# Supplementary Note: Sequential Edits to a Minibinder Against a DUF4262 Domain-Containing Protein

The target was a DUF4262 domain-containing protein from Actinomycetes, and the binder was a 63-residue minibinder.

Target sequence: MVIEDCVCLICSGSAPGRDGATVARVRKSGWSVLWVAGGLDFAYTIGLWHTFRRPEVAMFGLEGQGMQLWLNEYVDHGREHGWPGENEPFHGVIEDFPTQLRPVHDSWHDALFGTAYRFYRGAAVPFQQLVWPDREGRWPWAEGATASSRNRQAFSWLPVQEHPAGGWRLVGELEPGFPFPVGPDSWALTTRGLAAGARPIARVVLEEGCYDVLDERGYRADDLCLAFLGELVRRHPHLVGCADLADGQVAVSGEGQNWSRSSLSRPDRRNSARSWKRARPI

Starting binder sequence: MKILQVTLTRPNGYTATLNEKQLQKILNKKTGKKTKLDDDFLEELVEFFKDNGFEVEVEELEV

Co-folded model of the target and the binder:
């Protein structure tokens, strides 16, 4: 392994710009942990290369405060006991469970690690993924691993193009940044005809962080479904015009695929089907 | 602390994860009124997601 010089904002003496908080945390503590919220959450370190000449580490698919805790535990573990090798299980990070490190393939960097890229002034630094097993101790690639543990973690050691189909494949394929404030792997409430591309979008509602993408029929219980926001954008490209929609607003489709915006004063439940009969135990 | 989480997977492997607040919002939209999420309604939502073509996993996570 060849140790290379660090060219980050700190080492170069560059003005931090929008990255002042990151620079301050790295100066104070040696590294920072960034939590990226979306449909599938992840977190990664910034500063391990600067401080220790070690790869940055990403963790996927767990609650953000937990991932922050465990990434910090990983760094403390490496400092106290030596840095673990790749592809070999080790203990000391997640109580009662092993973890292991896998290298992150370069094809993921643009989709995932923008703040680290800015901190290092465009220089590529190595990343590793901290992989966690399911509750039965099975690795996400193992036969019998739970769908949750397998699907919530990227297989970032694979090139994006070789990654299994799934939400992380969708995230890795989008370049440059998805225009919405959430990831393309975020779900939206929609209708079956709209999701299939058979009906045009009539309105988009953003309420309490959730997108509803509706045709002219509105909310109908027999027609509701869920779809990924990225898939809806692919089938309805003009949906990107709603990327700046604020919470509590509605966008209504107008002429020329333009959007008229207004504030949501009441839930938009016109034409919603009456409550469907609930199955009851006997 | 325990967190209710529902993971939805399409046959092609695409995955969405929903927390309790998101499940509550979907339930309210389906019933057309504020409807308190309980175990019975969670079972109804699971069937709804299955009818949408998802494989469904319900779990509680310790944090």
């Amino acid at each position: 392994m060849v140790i290379e010089d660090c060219v980050c904002l700190i080492c170069s003496g560059s003005a931090p710009g929008r990255d002042g908080a990151t620079v301050a945390r790295v100066r104070k503590s040696g590294w920072s942990v960034l939590w990226v919220a979306g449909g599938l959450d992840f977190a990664y370190t910034i500063g391990l290369w600067h401080t220790f000449r070690r790869p940055e580490v990403a963790m996927f698919g767990l609650e953000g405060q937990g991932m922050q805790l465990w990434l910090n535990e990983y760094v403390d573990h490496g400092r106290e006991h030596g840095w673990p090798g790749e592809n070999e299980p080790f203990h000391g990070v997640i109580e009662d469970f092993p973890t292991q490190l896998r290298p992150v393939h370069d094809s993921w960097h643009d989709a995932l690690f923008g703040t680290a890229y800015r901190f290092y002034r465009g220089a590529a630094v190595p990343f590793q993924q901290l992989v966690w097993p399911d509750r039965e101790g099975r690795w996400p690639w193992a036969e019998g691993a739970t769908a949750s543990s397998r699907n919530r973690q990227a297989f970032s050691w694979l090139p994006v193009q070789e990654h299994p189909a799934g939400g992380w494949r969708l995230v890795g394929e989008l370049e440059p940044g998805f225009p919405f404030p959430v990831g393309p792997d975020s779900w939206a409430l929609t209708t079956r005809g709209l999701a299939a591309g058979a009906r045009p979008i009539a309105r988009v509602v953003l309420e309490e962080g959730c997108y509803d993408v509706l045709d002219e029929r509105g909310y109908r219980a027999d027609d509701l479904c869920l779809a990924f926001l990225g898939e809806l954008v692919r089938r309805h490209p003009h949906l990107v015009g709603c990327a700046d929609l604020a919470d509590g607003q509605v966008a209504v489709s107008g002429e020329g695929q333009n959007w008229s915006r207004s504030s949501l004063s009441r839930p938009d439940r016109r034409n919603s089907a009456r409550s469907w009969k609930r199955a009851r135990p006997i | 602390m325990k967190i209710l989480q529902v993971t939805l997977t399409r046959p092609n492997g695409y995955t969405a994860t929903l927390n309790e607040k998101q499940l509550q919002k979907i339930l309210n939209k389906k019933t057309g009124k504020k409807t308190k999420l309980d175990d019975d309604f969670l079972e109804e939502l699971v069937e709804f997601f299955k009818d949408n073509g998802f494989e469904v996993e319900v779990e509680e996570l310790e944090v």

All structures, and all changes in binding, were computed; none was measured. Each candidate carried one or two edits to the best design so far, called the parent.

In the starting model, the binder's first helix and the strands beside it lay over a greasy target patch that included Trp187, Leu226 and Phe228. Charged target residues bordered this patch. Binder Lys29 formed salt bridges with target Glu207 and Asp212, binder Arg10 with target Glu231, and binder Glu59 with target Arg152. Binder Phe48, Phe49 and Phe54, from the second helix and the loop after it, packed against target Leu224 and Leu226.

## 1. Y14R

Tyr14, on the binder's second strand, packed against target Ala165, Gly166, Phe228 and Glu231. The edit replaced its aromatic ring with a long, positively charged side chain.

Introducing Y14R was predicted to raise binding to the target by a large margin, and the edit was carried forward. Arg14 kept the contact with Phe228 and formed salt bridges with target Glu175 and Asp185. The likely reason is charge: a positive side chain suits this acidic edge.

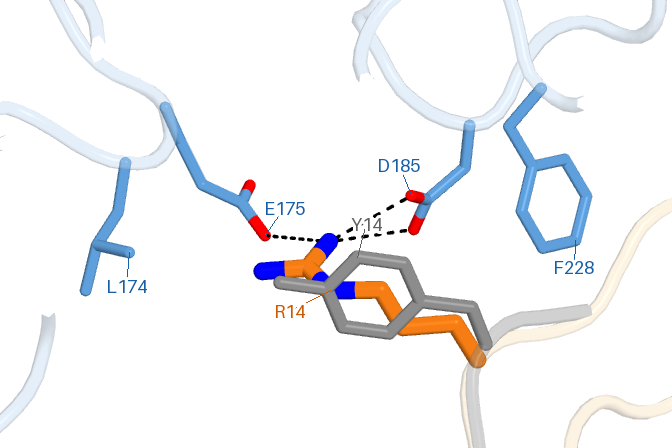
Close-up of Y14R, with the old side chain in gray, the new one in orange, and target residues Leu174, Glu175, Asp185 and Phe228 in blue. Throughout, dashed lines are the polar contacts of just the one model drawn; a bond that most other predictions lack is treated as absent in the text.

## 2. A16S

Ala16, also on the second strand, packed its small side chain against target Phe228. Serine is similar in size but adds a hydroxyl.

Against the parent, the A16S variant was predicted to lose heavily on affinity, and the parent was kept. The model gave no reliable placement of the binder, so there were no new contacts to read. Perhaps a polar group was poorly suited to a spot facing an aromatic ring.

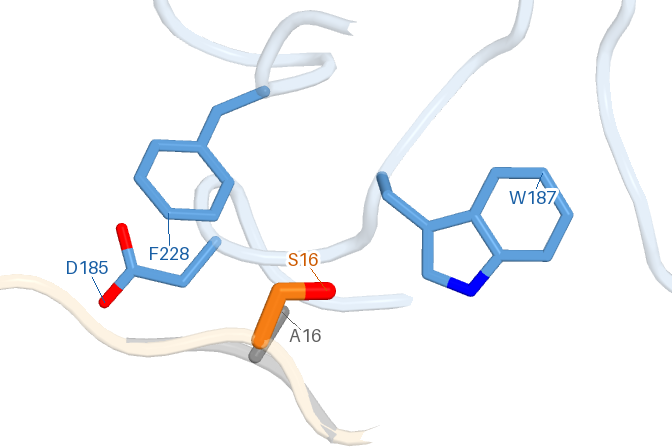
Close-up of A16S laid onto the earlier design's pose, with target residues Asp185, Trp187 and Phe228.

## 3. T17M

Thr17, the next residue along the strand, made only marginal contact with target Trp187. Methionine offered a longer, greasier side chain.

The predicted consequence of T17M for complex formation was a loss, and the parent was kept. Met17 packed against target Asp41, Gly61 and Leu62, and its backbone hydrogen-bonded with that of Gly39. These added contacts do not explain the result.

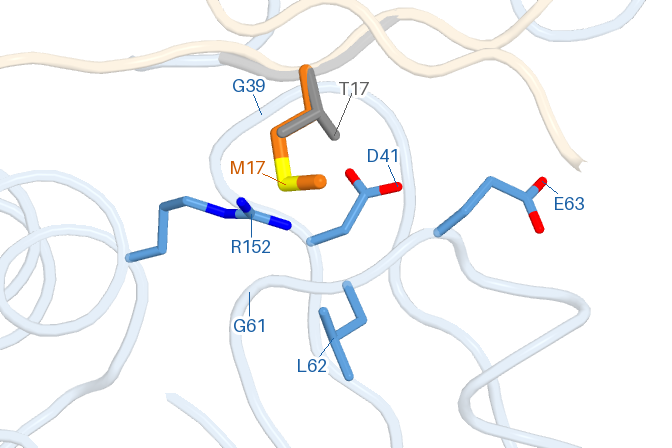
Close-up of T17M with the old binder laid onto the new pose, showing target residues Gly39, Asp41, Gly61, Leu62, Glu63 and Arg152.

## 4. L18K

Leu18, on the second strand, packed against target Trp187. The edit exchanged a greasy side chain for a charged one.

Carrying L18K, the binder was predicted to be much weaker than the parent, which was kept. No dependable pose emerged. A likely reason is that lysine's charge was a poor substitute for leucine against the tryptophan.

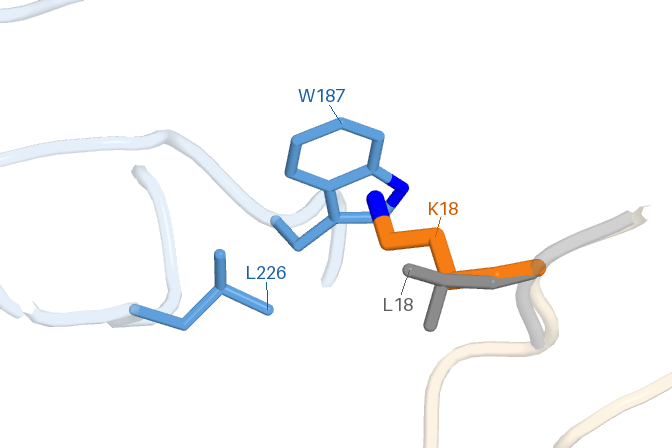
Close-up of L18K laid onto the earlier design's pose, with target residues Trp187 and Leu226.

## 5. P11E and L18D

This candidate returned to Leu18 and its contact with target Trp187, this time introducing a negative charge. It also changed Pro11, a loop residue with no steady target contact, to glutamate.

The interface with the target after P11E and L18D was predicted to be far less stable, and the parent was kept. Again the model settled on no trustworthy pose. The pair cannot be separated, though L18K alone had also fared badly, which suggests that charge at position 18 was at least part of the problem.

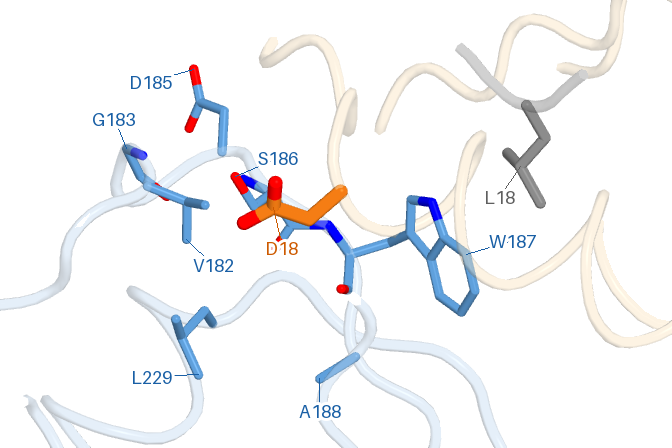
Close-up of L18D laid onto the earlier design's pose, with target residues Val182, Gly183, Asp185, Ser186, Trp187, Ala188 and Leu229.

## 6. F48L

Phe48, on the second helix, packed against target Leu224 and Cys225. Leucine is smaller but still greasy.

Introducing F48L was predicted to leave binding to the target about intact, and the parent was kept. Leu48 held on to Leu224 but lost Cys225. Its retained greasy character probably let it stand in for the aromatic ring.

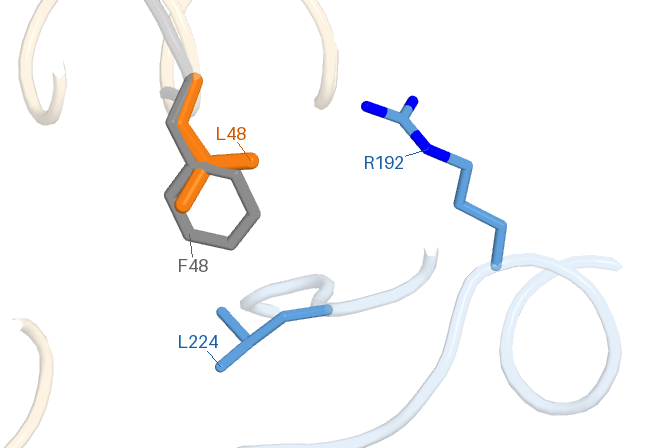
Close-up of F48L with the old binder laid onto the new pose, showing target residues Arg192 and Leu224.

## 7. N52S and E62K

Asn52, near the end of the second helix, packed against target Cys225, and its side chain hydrogen-bonded to the backbone of target Leu226. Glu62, on the third strand, had no steady target contact. The edits shortened the first side chain and reversed the charge of the second.

Against the parent, the N52S and E62K variant was predicted to win on affinity, and both edits were carried forward. Ser52 kept the hydrogen bond and the Cys225 contact while also packing against Leu226; Lys62 still touched nothing steadily. The smaller Ser52 may have fitted more closely, but the two edits were never tested apart, so neither can be credited.

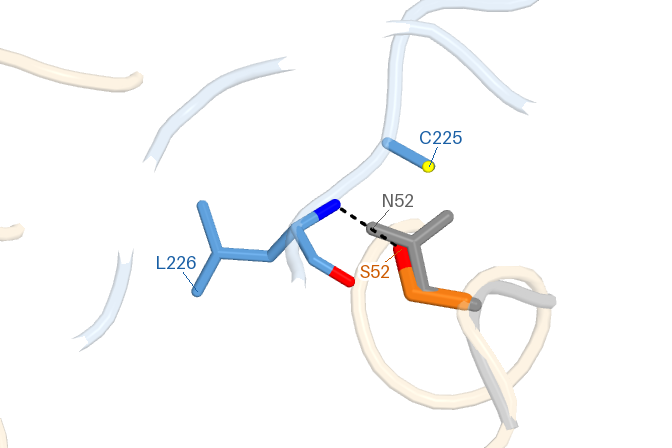
Close-up of N52S with the old binder laid onto the new pose, showing target residues Cys225 and Leu226.

## 8. K21E and D51P

Lys21, on the first helix, had no steady target contact. Asp51, on the second helix, made only a marginal one with target Arg192. The edits reversed the charge at 21 and placed a proline at 51.

The predicted consequence of K21E and D51P for complex formation was a large loss, and the parent was kept. No pose could be relied on. Proline commonly disrupts helices, which may be the reason, but the pair leaves the cause unresolved.

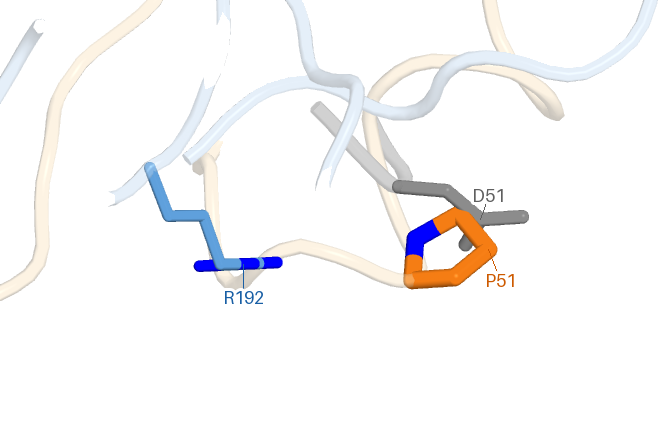
Close-up of D51P, with target residue Arg192.

## 9. A16L

This candidate revisited Ala16, which now packed against target Gly39 and Phe228. Leucine enlarged the side chain without adding polarity.

Carrying A16L, the binder was predicted to be about as strong as the parent, which was kept. Leu16 retained both contacts and added Trp187. Greasy bulk was apparently tolerated here, though the extra contact brought no predicted benefit.

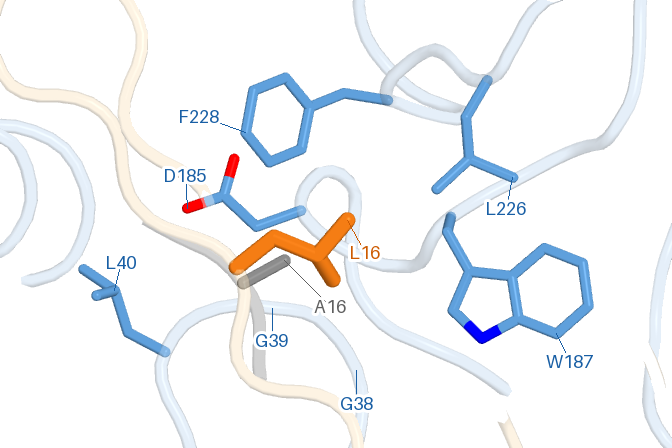
Close-up of A16L, with target residues Gly38, Gly39, Leu40, Asp185, Trp187, Leu226 and Phe228.

## 10. F54H

Phe54, in the loop after the second helix, packed against target Leu226 and Phe228. Histidine kept a ring but made it smaller and more polar.

The interface with the target after F54H was predicted to be far less stable, and the parent was kept. His54 still packed against Phe228, but it exchanged its packing on Leu226 for a hydrogen bond to that residue's backbone, and the pose shifted. The more polar ring was probably a poorer match for this greasy surface.

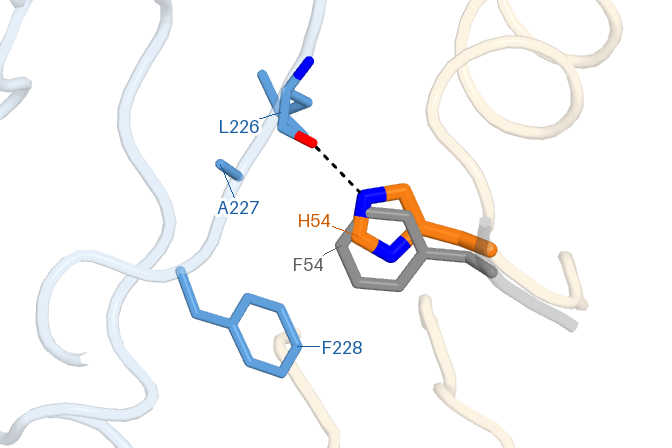
Close-up of F54H, with target residues Leu226, Ala227 and Phe228.

## 11. K21R and K29A

Lys29, on the first helix, packed against target Leu189 and Asp212 and formed a salt bridge with Asp212. Lys21 had no steady contact. One edit removed the charge at 29; the other preserved it at 21.

Introducing K21R and K29A was predicted to leave binding to the target about intact, and the parent was kept. Ala29 packed against Tyr219, while Arg21 made slight contact with Glu208. Binder Lys25 now formed a salt bridge with Asp212, which may have compensated for the lost lysine.

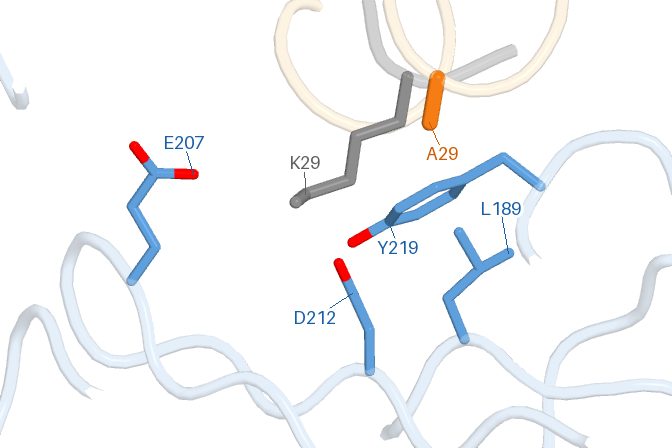
Close-up of K29A, with target residues Leu189, Glu207, Asp212 and Tyr219.

## 12. K25Y

Lys25, on the first helix, packed against target Cys210 in the parent. Tyrosine replaced its charge with an aromatic ring bearing a hydroxyl.

Against the parent, the K25Y variant was predicted to win on affinity, and the edit was carried forward. Tyr25 packed against Glu207, Glu208, Cys210 and Asp212, and hydrogen-bonded to Asp212. The broad ring and its polar hydroxyl plausibly suited this mixed surface better than lysine did.

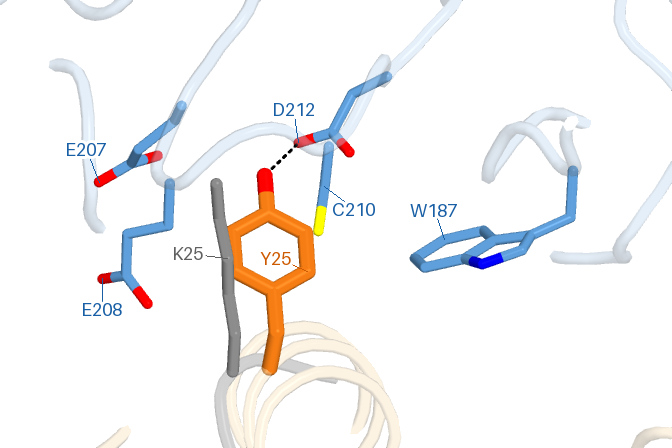
Close-up of K25Y, with target residues Trp187, Glu207, Glu208, Cys210 and Asp212.

## 13. F48N

Phe48 now packed against target Leu189, Leu224, Cys225 and Leu226. Asparagine was both smaller and polar.

The predicted consequence of F48N for complex formation was a large loss, and the parent was kept. Asn48 had no steady target contact, and the pose shifted. Since leucine had roughly held level here, the loss of greasy character is the likelier cause than the loss of the ring.

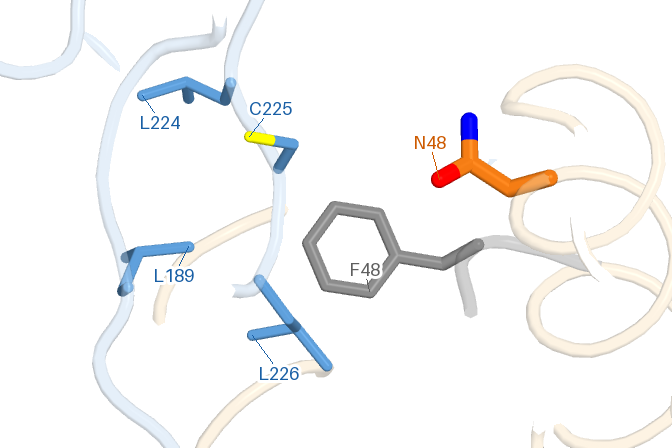
Close-up of F48N, with target residues Leu189, Leu224, Cys225 and Leu226.

## 14. F54L and E57P

Phe54 packed against target Leu226 and Phe228. Glu57, on the third strand, packed against target Ser148 and hydrogen-bonded to both its side chain and its backbone. The edits put leucine at 54 and proline at 57.

Carrying F54L and E57P, the binder was predicted to be much weaker than the parent, which was kept. Leu54 retained both contacts, but Pro57 made only a faint one with target Arg18, and the binder adopted a different pose. Proline, which cannot donate a backbone hydrogen bond, may have disturbed the strand; the pairing leaves this unproven.

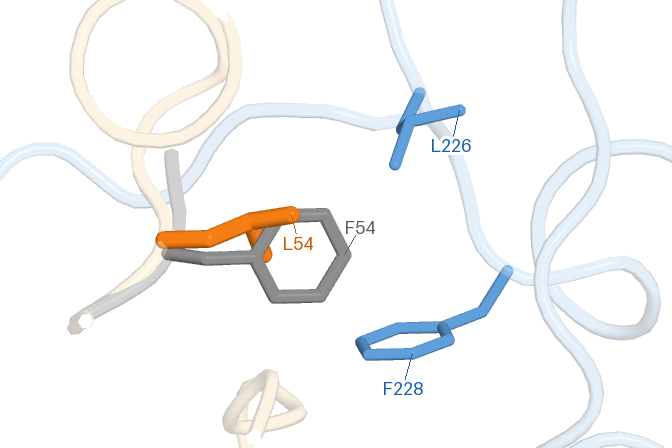
Close-up of F54L with the old binder laid onto the new pose, showing target residues Leu226 and Phe228.

## 15. M1F

Met1, at the start of the first strand, made slight contact with target Leu69. Phenylalanine offered a larger, aromatic side chain.

The interface with the target after M1F was predicted to be about as stable as before, and the parent was kept. Phe1 made no steady contact, and binder Thr7 lost its hydrogen bond to target Arg152. Position 1 contributed little to begin with, which probably explains the small effect.

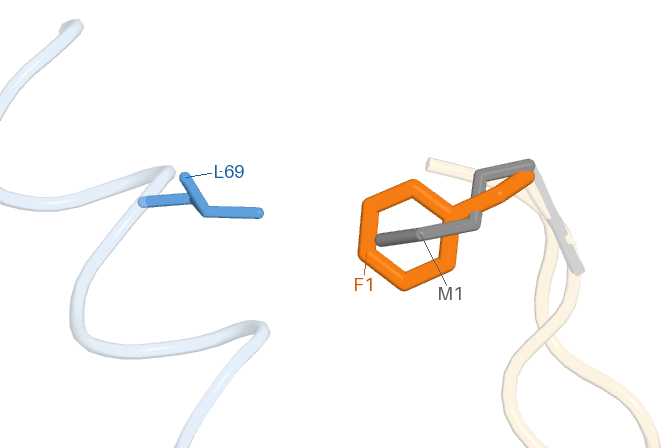
Close-up of M1F, with target residue Leu69.

## 16. E57L

This candidate changed Glu57 alone, replacing the side chain that packed against and hydrogen-bonded to target Ser148 with a greasy one.

Introducing E57L was predicted to leave binding to the target about intact, and the parent was kept. Leu57 had no steady target contact, the pose shifted, and Thr7 lost its contacts with Arg152. The contacts do not explain why so little changed, but the glutamate was evidently not essential in the model.

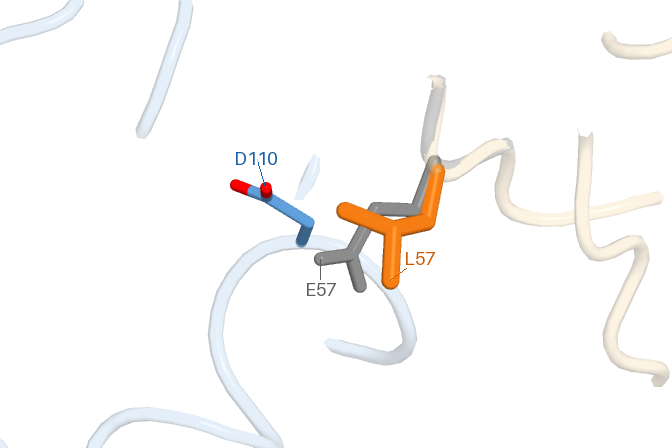
Close-up of E57L with the old binder laid onto the new pose, showing target residue Asp110.

## Final design and lessons

The best design was therefore the parent from candidate 12, carrying Y14R, N52S, E62K and K25Y. It was predicted to bind far better than the starting design.

Final binder sequence: MKILQVTLTRPNGRTATLNEKQLQYILNKKTGKKTKLDDDFLEELVEFFKDSGFEVEVEELKV

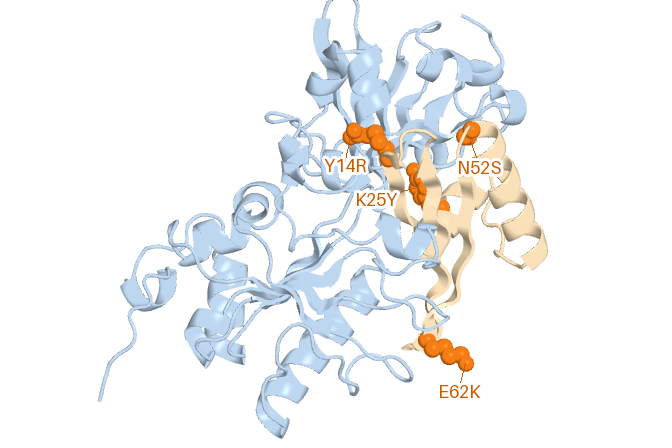
The whole final complex, with the target in pale blue, the binder in pale orange, and the side chains that differ from the start as orange spheres.

The predictions favor a binder with a greasy core and charged or polar groups at its edges. Over target Trp187, Leu224, Leu226 and Phe228, they favor greasy side chains at binder positions 18, 48 and 54. Charge at 18 and polarity at 48 or 54 came with large predicted losses. Position 48 accepted leucine; leucine at 54 was tried only alongside a proline, so it remains open. Position 16 tolerated alanine or leucine but not serine.

Around the core, the predictions favor arginine at 14, near target Asp185, and tyrosine at 25, beside Glu207 and Asp212. Lysine at 29 can also pair with these acids, although its loss, together with K21R, cost little. A short polar residue at 52 can reach the backbone of Leu226, but the benefit of serine there was never separated from E62K. The salt bridges from binder Arg10 to target Glu231 and from binder Glu59 to target Arg152 persisted in the final model, though neither binder residue was edited.

Proline within the second helix or the third strand is best avoided: both candidates carrying one fared far worse, albeit each with a second edit. Added contact alone is also a poor guide, since methionine at 17 gained contacts and was still predicted to bind less well.